Side-chain changes in a nanobody designed against a flavin reductase family protein

The target is a flavin reductase family protein from Bacteroidota.

Target sequence: MKEINPLELKLNIFDEIGKKGFLLASGNATNHNSMTVGWASIGYLWRKPMMFVYVRPQRYTYEFMEKNEYFSVNFFHEKYNDVLQLFGTKSGRDIDKMHPQKISPKFFENKVIFYNEAEMVFICRKVYIEDLKPENFFDKTFLKNYPLHDFHRIYYGEIETIFEP

Starting nanobody, numbered sequentially along the chain: EVQLQASGGGFVQPGGSLRLSCAASGSISVFEIIGWFRQAPGKEREFVSAIELNRDGKSYYADSVKGRFTISRDNSKNTVYLQMNSLRAEDTATYYCAPRNYSDFGGNEDYWGQGTQVTVSS

Here is the predicted structure of the unmutated complex.
Amino acid sequence: MKEINPLELKLNIFDEIGKKGFLLASGNATNHNSMTVGWASIGYLWRKPMMFVYVRPQRYTYEFMEKNEYFSVNFFHEKYNDVLQLFGTKSGRDIDKMHPQKISPKFFENKVIFYNEAEMVFICRKVYIEDLKPENFFDKTFLKNYPLHDFHRIYYGEIETIFEP
Amino acid sequence: EVQLQASGGGFVQPGGSLRLSCAASGSISVFEIIGWFRQAPGKEREFVSAIELNRDGKSYYADSVKGRFTISRDNSKNTVYLQMNSLRAEDTATYYCAPRNYSDFGGNEDYWGQGTQVTVSS
């Protein structure tokens, strides 16, 4: 396990997030869930490195994000794209994401699970939330992403640890 | 990869009915939600209806079609249906079905396929 200093992070976020996607996970060793996400932001706010993740309210992972203090963001090599497709199209309500094939959930320091096969893991502490509101869209064409009116909740996560498993 | 194919379009008079089919090349249970969209010439693609393929089976409708269109599924045939009643001229469009994944409905433009034409003409 190789810990990465945030100031030395080398990551093309448009490639990793926009092209590949990642697993968003929350929960502990006995009760956890994850889903594939293709939308996120990384930045700096309140003098802290920050991860912003966007979750629709009807996702099973939303329930875990609401209840747990920590979440992890897990980036994978493209040879795991079949796992990302499965976790992006199937709910943990309908399949057993606690015992997946090809990837291995591990528990990080009494905080949150992550996946041992990830190329890079971000351990994030949830510090704030905000909901996207339809009245706040200056460009109304983006409202076409919400035909079900299931606007994303934005989870603000302080990045505490970055590592390569 | 499971693909979706829309079919069942045609010509119909105002007030008529058509049933569209969205057939999967494999199990539709690999998808969380399947939606119907339509695009008239010179207009942007717009949402029509969607159905959750989980245990709850919740259905969604655009305001313009509520009460006239009904979405349903047949898991044994791996198909989602859109029953369109009381059709109007403004329903004329190419109809597409697409799953929602982590990139949202249709993902990139390539996922929309050819669709099926519905023409409502007096």

All structures and binding effects here are computed, and would need confirming by experiment.

In trial 1, E32→D/I33→E/Y102→N is predicted to disfavor binding relative to the starting design. The original E32 forms a salt bridge with target R59, I33 rests on target L148, and Y102 lies against target T36, V37 and G88. The variant cannot be placed reliably, so its contacts are unknown. Trading two large, mostly nonpolar side chains for polar ones may be the cost, and the starting design remains the incumbent.

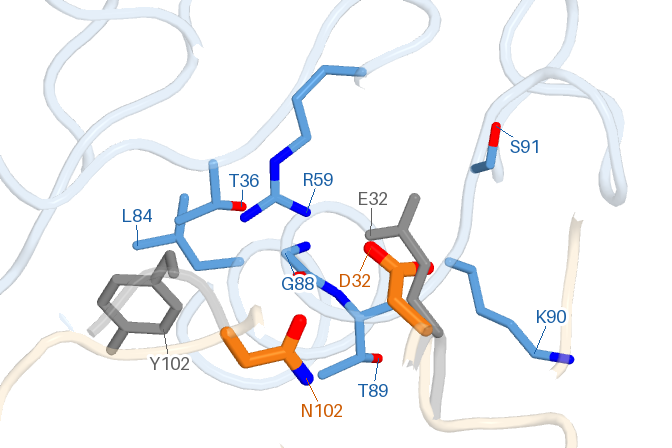
Y102→N and E32→D, overlaid on the earlier pose near target T36, R59 and G88, with old side chains gray, new ones orange and target residues blue. Throughout, dashed lines are the polar contacts of just the one model drawn; the discussion ignores those that don't recur across predictions.

The model suggests that trial 2, F31→Y/R100→Y/G107→D, leaves affinity much higher than before. In CDR3, R100 pairs with target D150 but sits near the like charges of target R56 and R59. Y100 hydrogen-bonds to R56 and D150 and lies against both, along with target P147 and L148, plausibly keeping a polar link without the repulsion. In CDR1, Y31 meets target T89 and K90, where F31 had no steady partner, while the new D107 only grazes target G18 and K19. Binder E32 also switches its salt bridge from target R59 to R93. The changes cannot be credited separately, and all pass into the new incumbent.

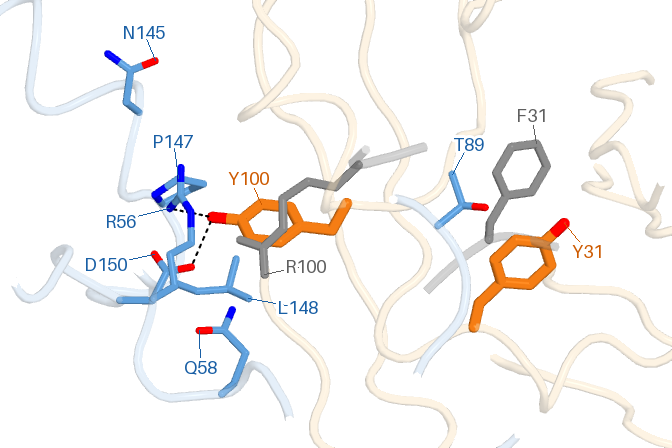
R100→Y and F31→Y, with target R56, T89, P147, L148 and D150.

In trial 3, N101→D/D104→G is expected to make the nanobody bind worse. N101 gives up hydrogen bonds to target R59 and the G88 backbone, and D101 forms salt bridges with target R56 and R59. D104 already bridged those arginines and made a backbone hydrogen bond with target G38, whereas G104 only brushes target G38 and W39. Moving the acid along the loop apparently does not replace what D104 supplied, and the incumbent stands.

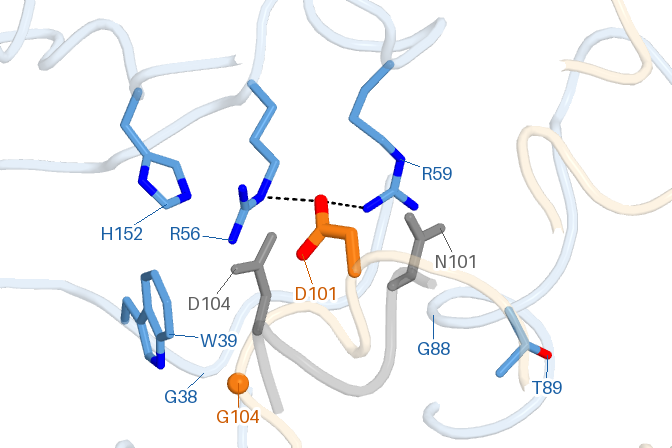
D104→G and N101→D, with target G38, W39, R56 and R59.

Trial 4, S29→V/F105→L, improves predicted affinity. Binder position 29 is marginal to target D94 either way, and L105 keeps the contact F105 had with target T36 but not G88. Nearby, binder Y102 gains a hydrogen bond to target T89 and binder D104 one to target W39, while binder N101 loses its bond to G88. The smaller leucine may let CDR3 settle differently, though its effect is not isolated. Both changes are carried forward.

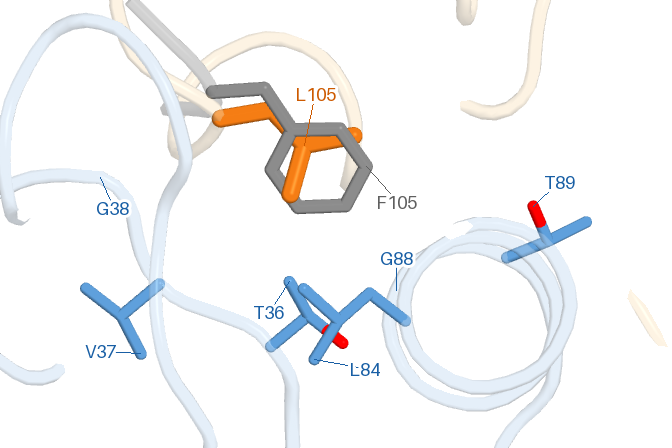
F105→L, with target T36, G38, L84 and G88.

In trial 5, Y100→L/Y102→F strongly disfavors binding in the model. L100 retains only target L148, losing the tyrosine's hydrogen bonds to target R56 and D150. F102 lacks the hydroxyl of Y102, which bonded to target T89, and finds no steady partner. Binder D104 also parts from target W39. Purely nonpolar side chains seem a poor match for these partly polar sites, and neither change is kept.

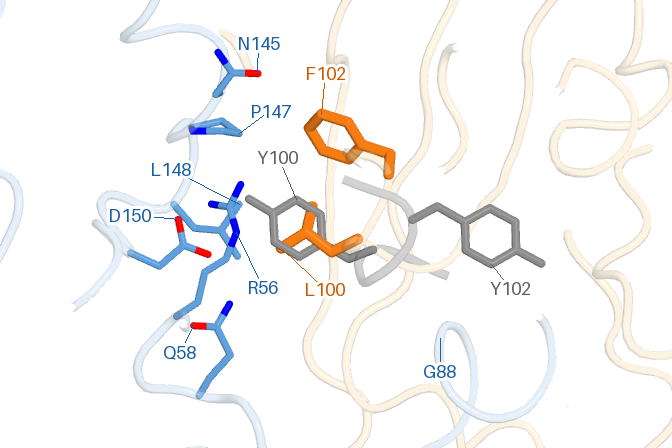
Y100→L and Y102→F, with target R56, G88, L148 and D150.

The model suggests that trial 6, V29→P/Y31→F/Y111→E, leaves affinity far lower. P29 loses the valine's light touch on target D94, F31 only skims target K90 where Y31 lay against T89 and K90, and E111 abandons the tyrosine's contact with target L84 and Q85. The pose shifts, and binder P99 leaves target T89. That movement makes the loss hard to assign to any one change, and the incumbent is retained.

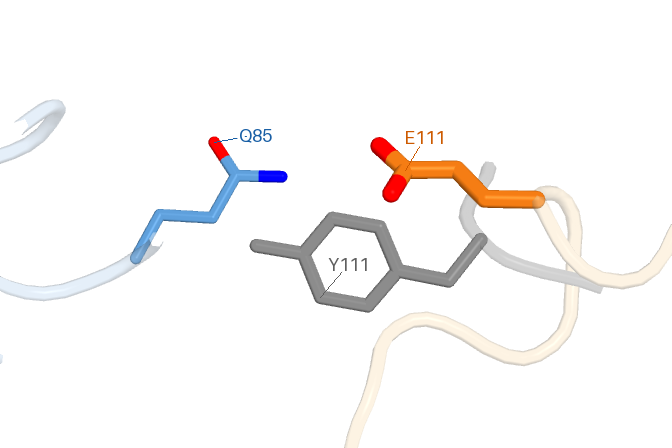
Y111→E near target Q85, with the old binder superimposed on the new pose.

In trial 7, P99→G/Y100→R is expected to make the nanobody bind far worse. The incumbent's P99 rests on target T89, and its Y100 spans target R56, P147, L148 and D150. No dependable pose emerges for the variant. Glycine may loosen the base of CDR3, and arginine would return a positive charge to the vicinity of R56. Both changes are dropped.

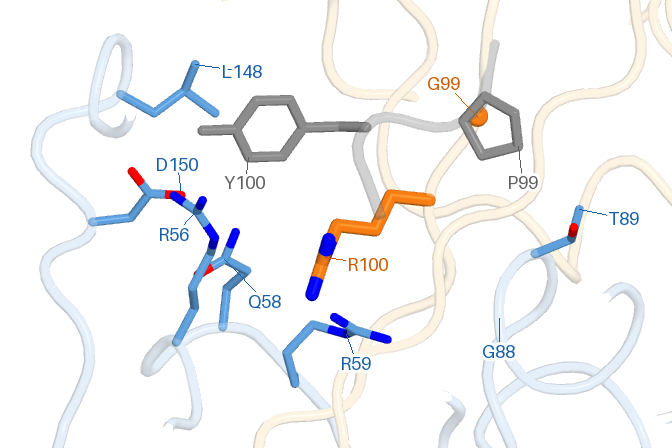
Y100→R and P99→G, overlaid on the earlier pose beside target R56, T89, L148 and D150.

Trial 8, Y31→L/N101→V/Y102→R, sharply weakens predicted affinity. L31 and R102 make only glancing contact around target T89, which both tyrosines lay against and Y102 hydrogen-bonded. V101 touches target R59 and T89, but its side chain cannot reproduce the asparagine's hydrogen bond to R59. The T89 region appears to suit aromatic rings better than these replacements, and the incumbent holds.

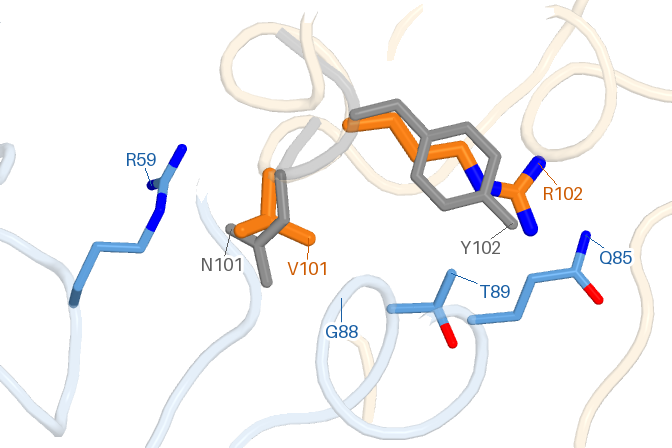
N101→V and Y102→R, with target R59, Q85, G88 and T89.

In trial 9, Y31→F/S103→E/L105→Y is predicted to disfavor binding strongly. F31 loses the hold of Y31 on target T89 and K90. E103 stays peripheral, as the serine was, and forms no salt bridge with nearby target R56. Y105 keeps the leucine's contact with target T36 and adds G88. Position 31 shows the clearest loss, but the contacts do not fully explain so large a drop. The variant is set aside.

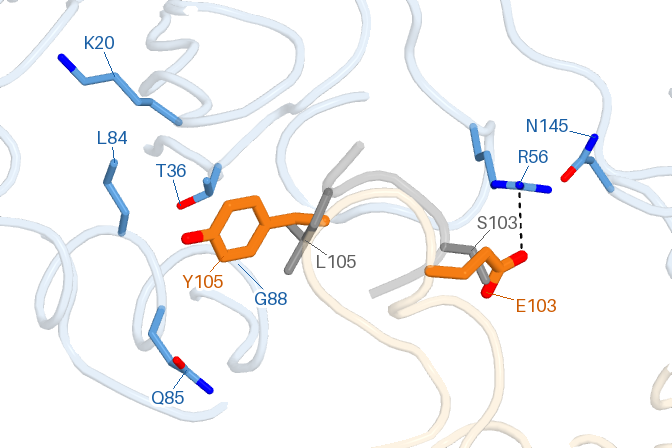
L105→Y and S103→E, with target T36, R56, G88 and N145.

The model suggests that trial 10, Y31→F/N101→G, leaves affinity lower than before. F31 keeps target K90 but not T89, and G101 loses the asparagine's hydrogen bond to target R59. Binder Y102 also loses its bond to T89. Phenylalanine at 31 repeatedly makes less contact than tyrosine, which suggests that the hydroxyl helps seat the ring, although no hydrogen bond from it is seen. The incumbent stays.

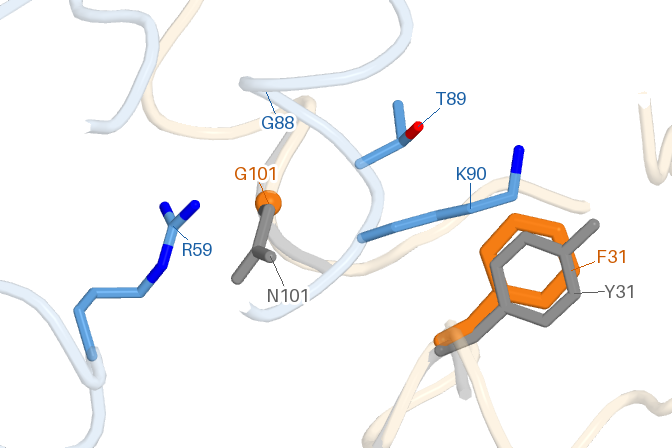
Y31→F and N101→G, with target R59, G88, T89 and K90.

In trial 11, E32→D/Y100→R/D104→M is expected to make the nanobody bind much worse. The incumbent's E32 hydrogen-bonds to target S91 and pairs with target R93, while its Y100 and D104 both engage target R56, and D104 also bonds to target W39 and H152. The variant's placement is too uncertain to read contacts from. Removing an acid and adding a base beside the target's arginines is a plausible cause, and nothing is carried forward.

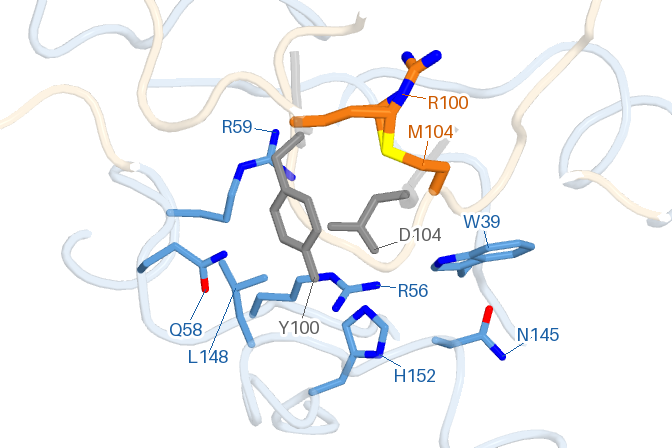
D104→M and Y100→R, overlaid on the earlier pose near target W39, R56, R59 and H152.

Trial 12, N101→Y/S103→T/G106→F, improves predicted affinity. Y101 exchanges the asparagine's hydrogen bond to target R59 for broader contact with target R56, Q58 and R59; aromatic rings often lie well against arginine. T103, like the serine, only grazes target W39 and R56. F106 covers target K19, K20, G21 and L84, where glycine had no side chain to offer. The added surface probably outweighs the hydrogen bonds lost from binder Y102 to target T89 and from binder D104 to W39. This variant becomes the incumbent.

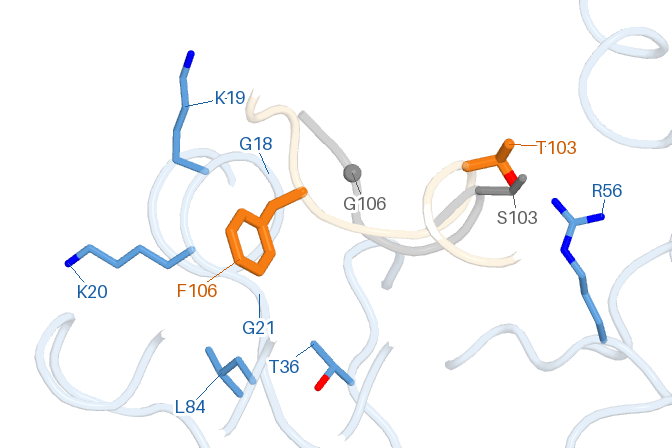
G106→F and S103→T, with target K19, K20, G21, R56 and L84.

In trial 13, Y31→E/Y101→W/D104→R disfavors binding in the model. E31 replaces ring contact with a salt bridge to target K90, and W101 covers the same target residues as Y101. R104 bonds to the backbone of target N145, but puts a like charge beside target R56 and loses the aspartate's bonds to target G38 and H152. Binder V30 also loses target S91 and I95. The charge reversal at 104 is a likely contributor, and the incumbent is unchanged.

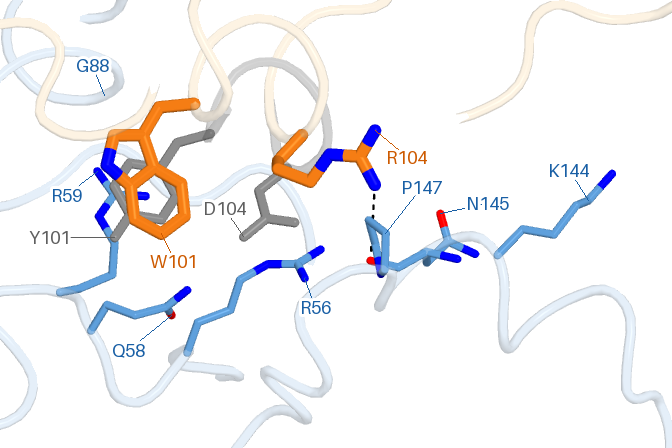
D104→R and Y101→W, with target R56, Q58, R59 and N145.

The model suggests that trial 14, Y100→K/F106→G, leaves affinity far lower. K100 touches target P147 but loses the hydrogen bonds to target R56 and D150, and its charge sits close to that of R56. G106 vacates the target patch formed by K19, K20, G21 and L84. Losing both rings probably costs substantial buried surface, and neither change is adopted.

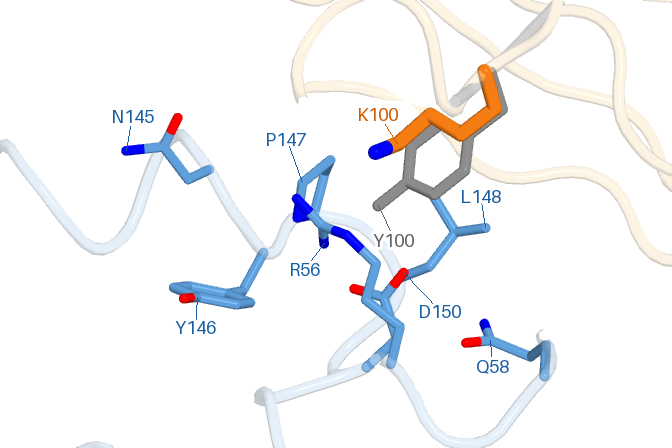
Y100→K, with target R56, P147, L148 and D150.

In trial 15, Y101→D/F106→L/Y111→F is expected to make the nanobody bind worse. D101 forms a salt bridge with target R59 but gives up the ring's contact with target R56 and Q58. L106 leaves the K19 patch of the target and merely brushes N145. F111 keeps the tyrosine's contact with target Q85 and adds T36 and L84, while binder V30 loses target K90, S91 and I95. The new contacts apparently do not repay these losses, so the incumbent remains.

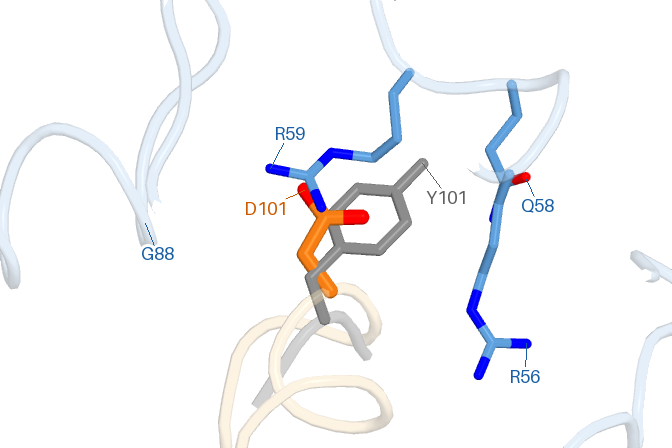
Y101→D, with target R56, Q58, R59 and G88.

Trial 16, Y101→D/D104→W/F106→Q, weakens predicted affinity. The pose shifts, and D101 pairs with target R56, as D104 formerly did. W104 moves onto target K20, G21, T36 and L84 and bonds to the backbone of target K19 and K20, occupying much of the former F106 site, while Q106 has no steady partner. Binder L105 and Y111 lose their contacts. An acid and a ring in these swapped roles seem to fit less well, and the variant is not kept.

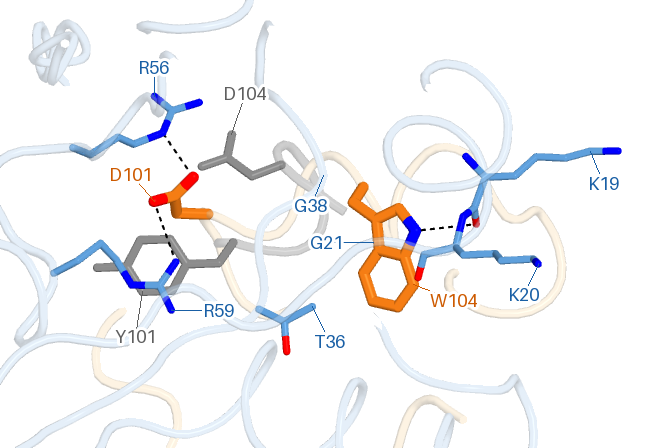
D104→W and Y101→D near target K19, K20, R56 and R59, with the old binder superimposed on the new pose.

In trial 17, V30→R/F106→W is predicted to disfavor binding. R30 keeps target D94 and I95 but loses the valine's contact with target K90 and its backbone hydrogen bond with target S91. W106 touches only K19 of the target patch that F106 covered, and binder L105 leaves target G88. The larger ring may be too bulky to lie flat there. The incumbent stands.

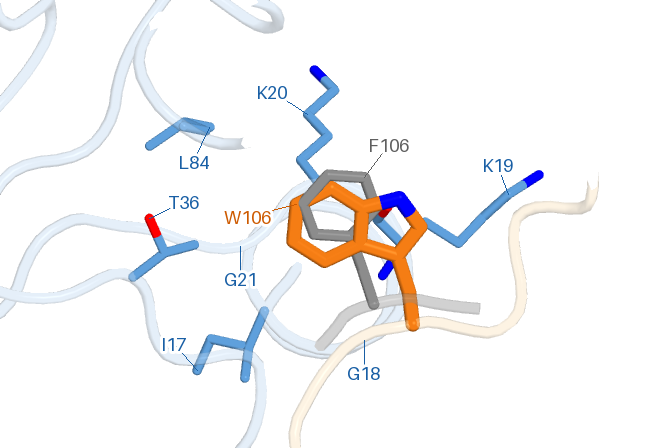
F106→W, with target K19, K20, G21 and L84.

The model suggests that trial 18, Y31→D/Y100→T/Y111→Q, leaves affinity far lower. D31 leaves target T89 and K90 and only skims target R93. T100 keeps target L148 and hydrogen-bonds to target Q58, but seems too short to reach R56 and D150 as the tyrosine did. Q111 retains target Q85 and adds T89, while binder V30 loses target K90, S91 and I95. The changes are discarded.

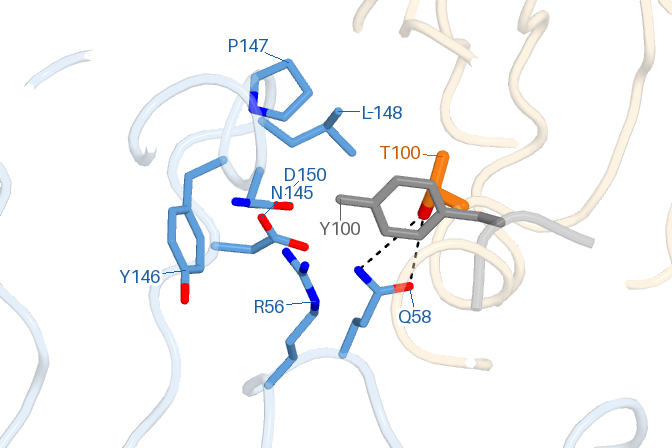
Y100→T, with target R56, Q58, L148 and D150.

The best design overall is the incumbent from trial 12, carrying S29→V/F31→Y/R100→Y/N101→Y/S103→T/F105→L/G106→F/G107→D. It has a confidently modelled interface and is predicted to bind far better than the starting design.

Final sequence: EVQLQASGGGFVQPGGSLRLSCAASGSIVVYEIIGWFRQAPGKEREFVSAIELNRDGKSYYADSVKGRFTISRDNSKNTVYLQMNSLRAEDTATYYCAPYYYTDLFDNEDYWGQGTQVTVSS

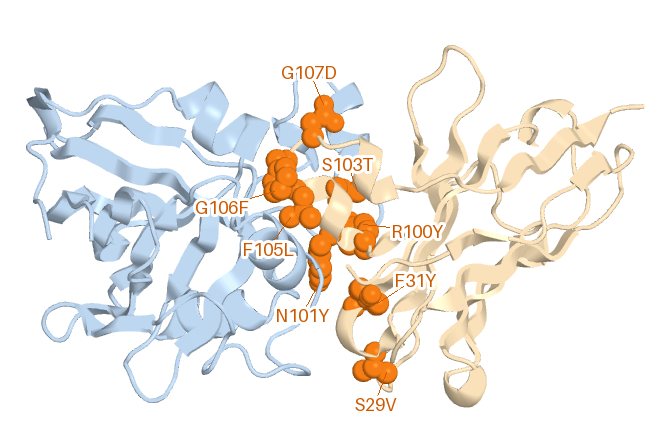
The whole final complex, with the target pale blue, the binder pale orange and side chains that differ from the start as orange spheres.

The predictions favor a binder that meets this largely basic surface with aromatic rings and a few well-placed acids, though every trial combines changes and individual roles remain inferences. In CDR3, they favor tyrosine at 100, long enough to bond to target R56 and D150 while resting on P147 and L148; every variant replacing it is predicted to bind far worse. They also favor a ring at binder 101 against target R56, Q58 and R59, tyrosine at 102 by target Q85 and T89, aspartate at 104 against target R56 and H152, leucine at 105 on target T36, and phenylalanine at 106 on target K19, K20, G21 and L84.

In CDR1, the favored residues are V30, Y31 and E32, which together line the target from T89 to I95. Binder I33, F47 and Y60 supply nonpolar contact around target L148, with P99 on target T89 and Y111 on target Q85. The predictions argue against positive charge at binder 100 or 104, phenylalanine in place of Y31, smaller or bulkier side chains at 106, and trading a well-seated ring for an acid merely to gain a salt bridge.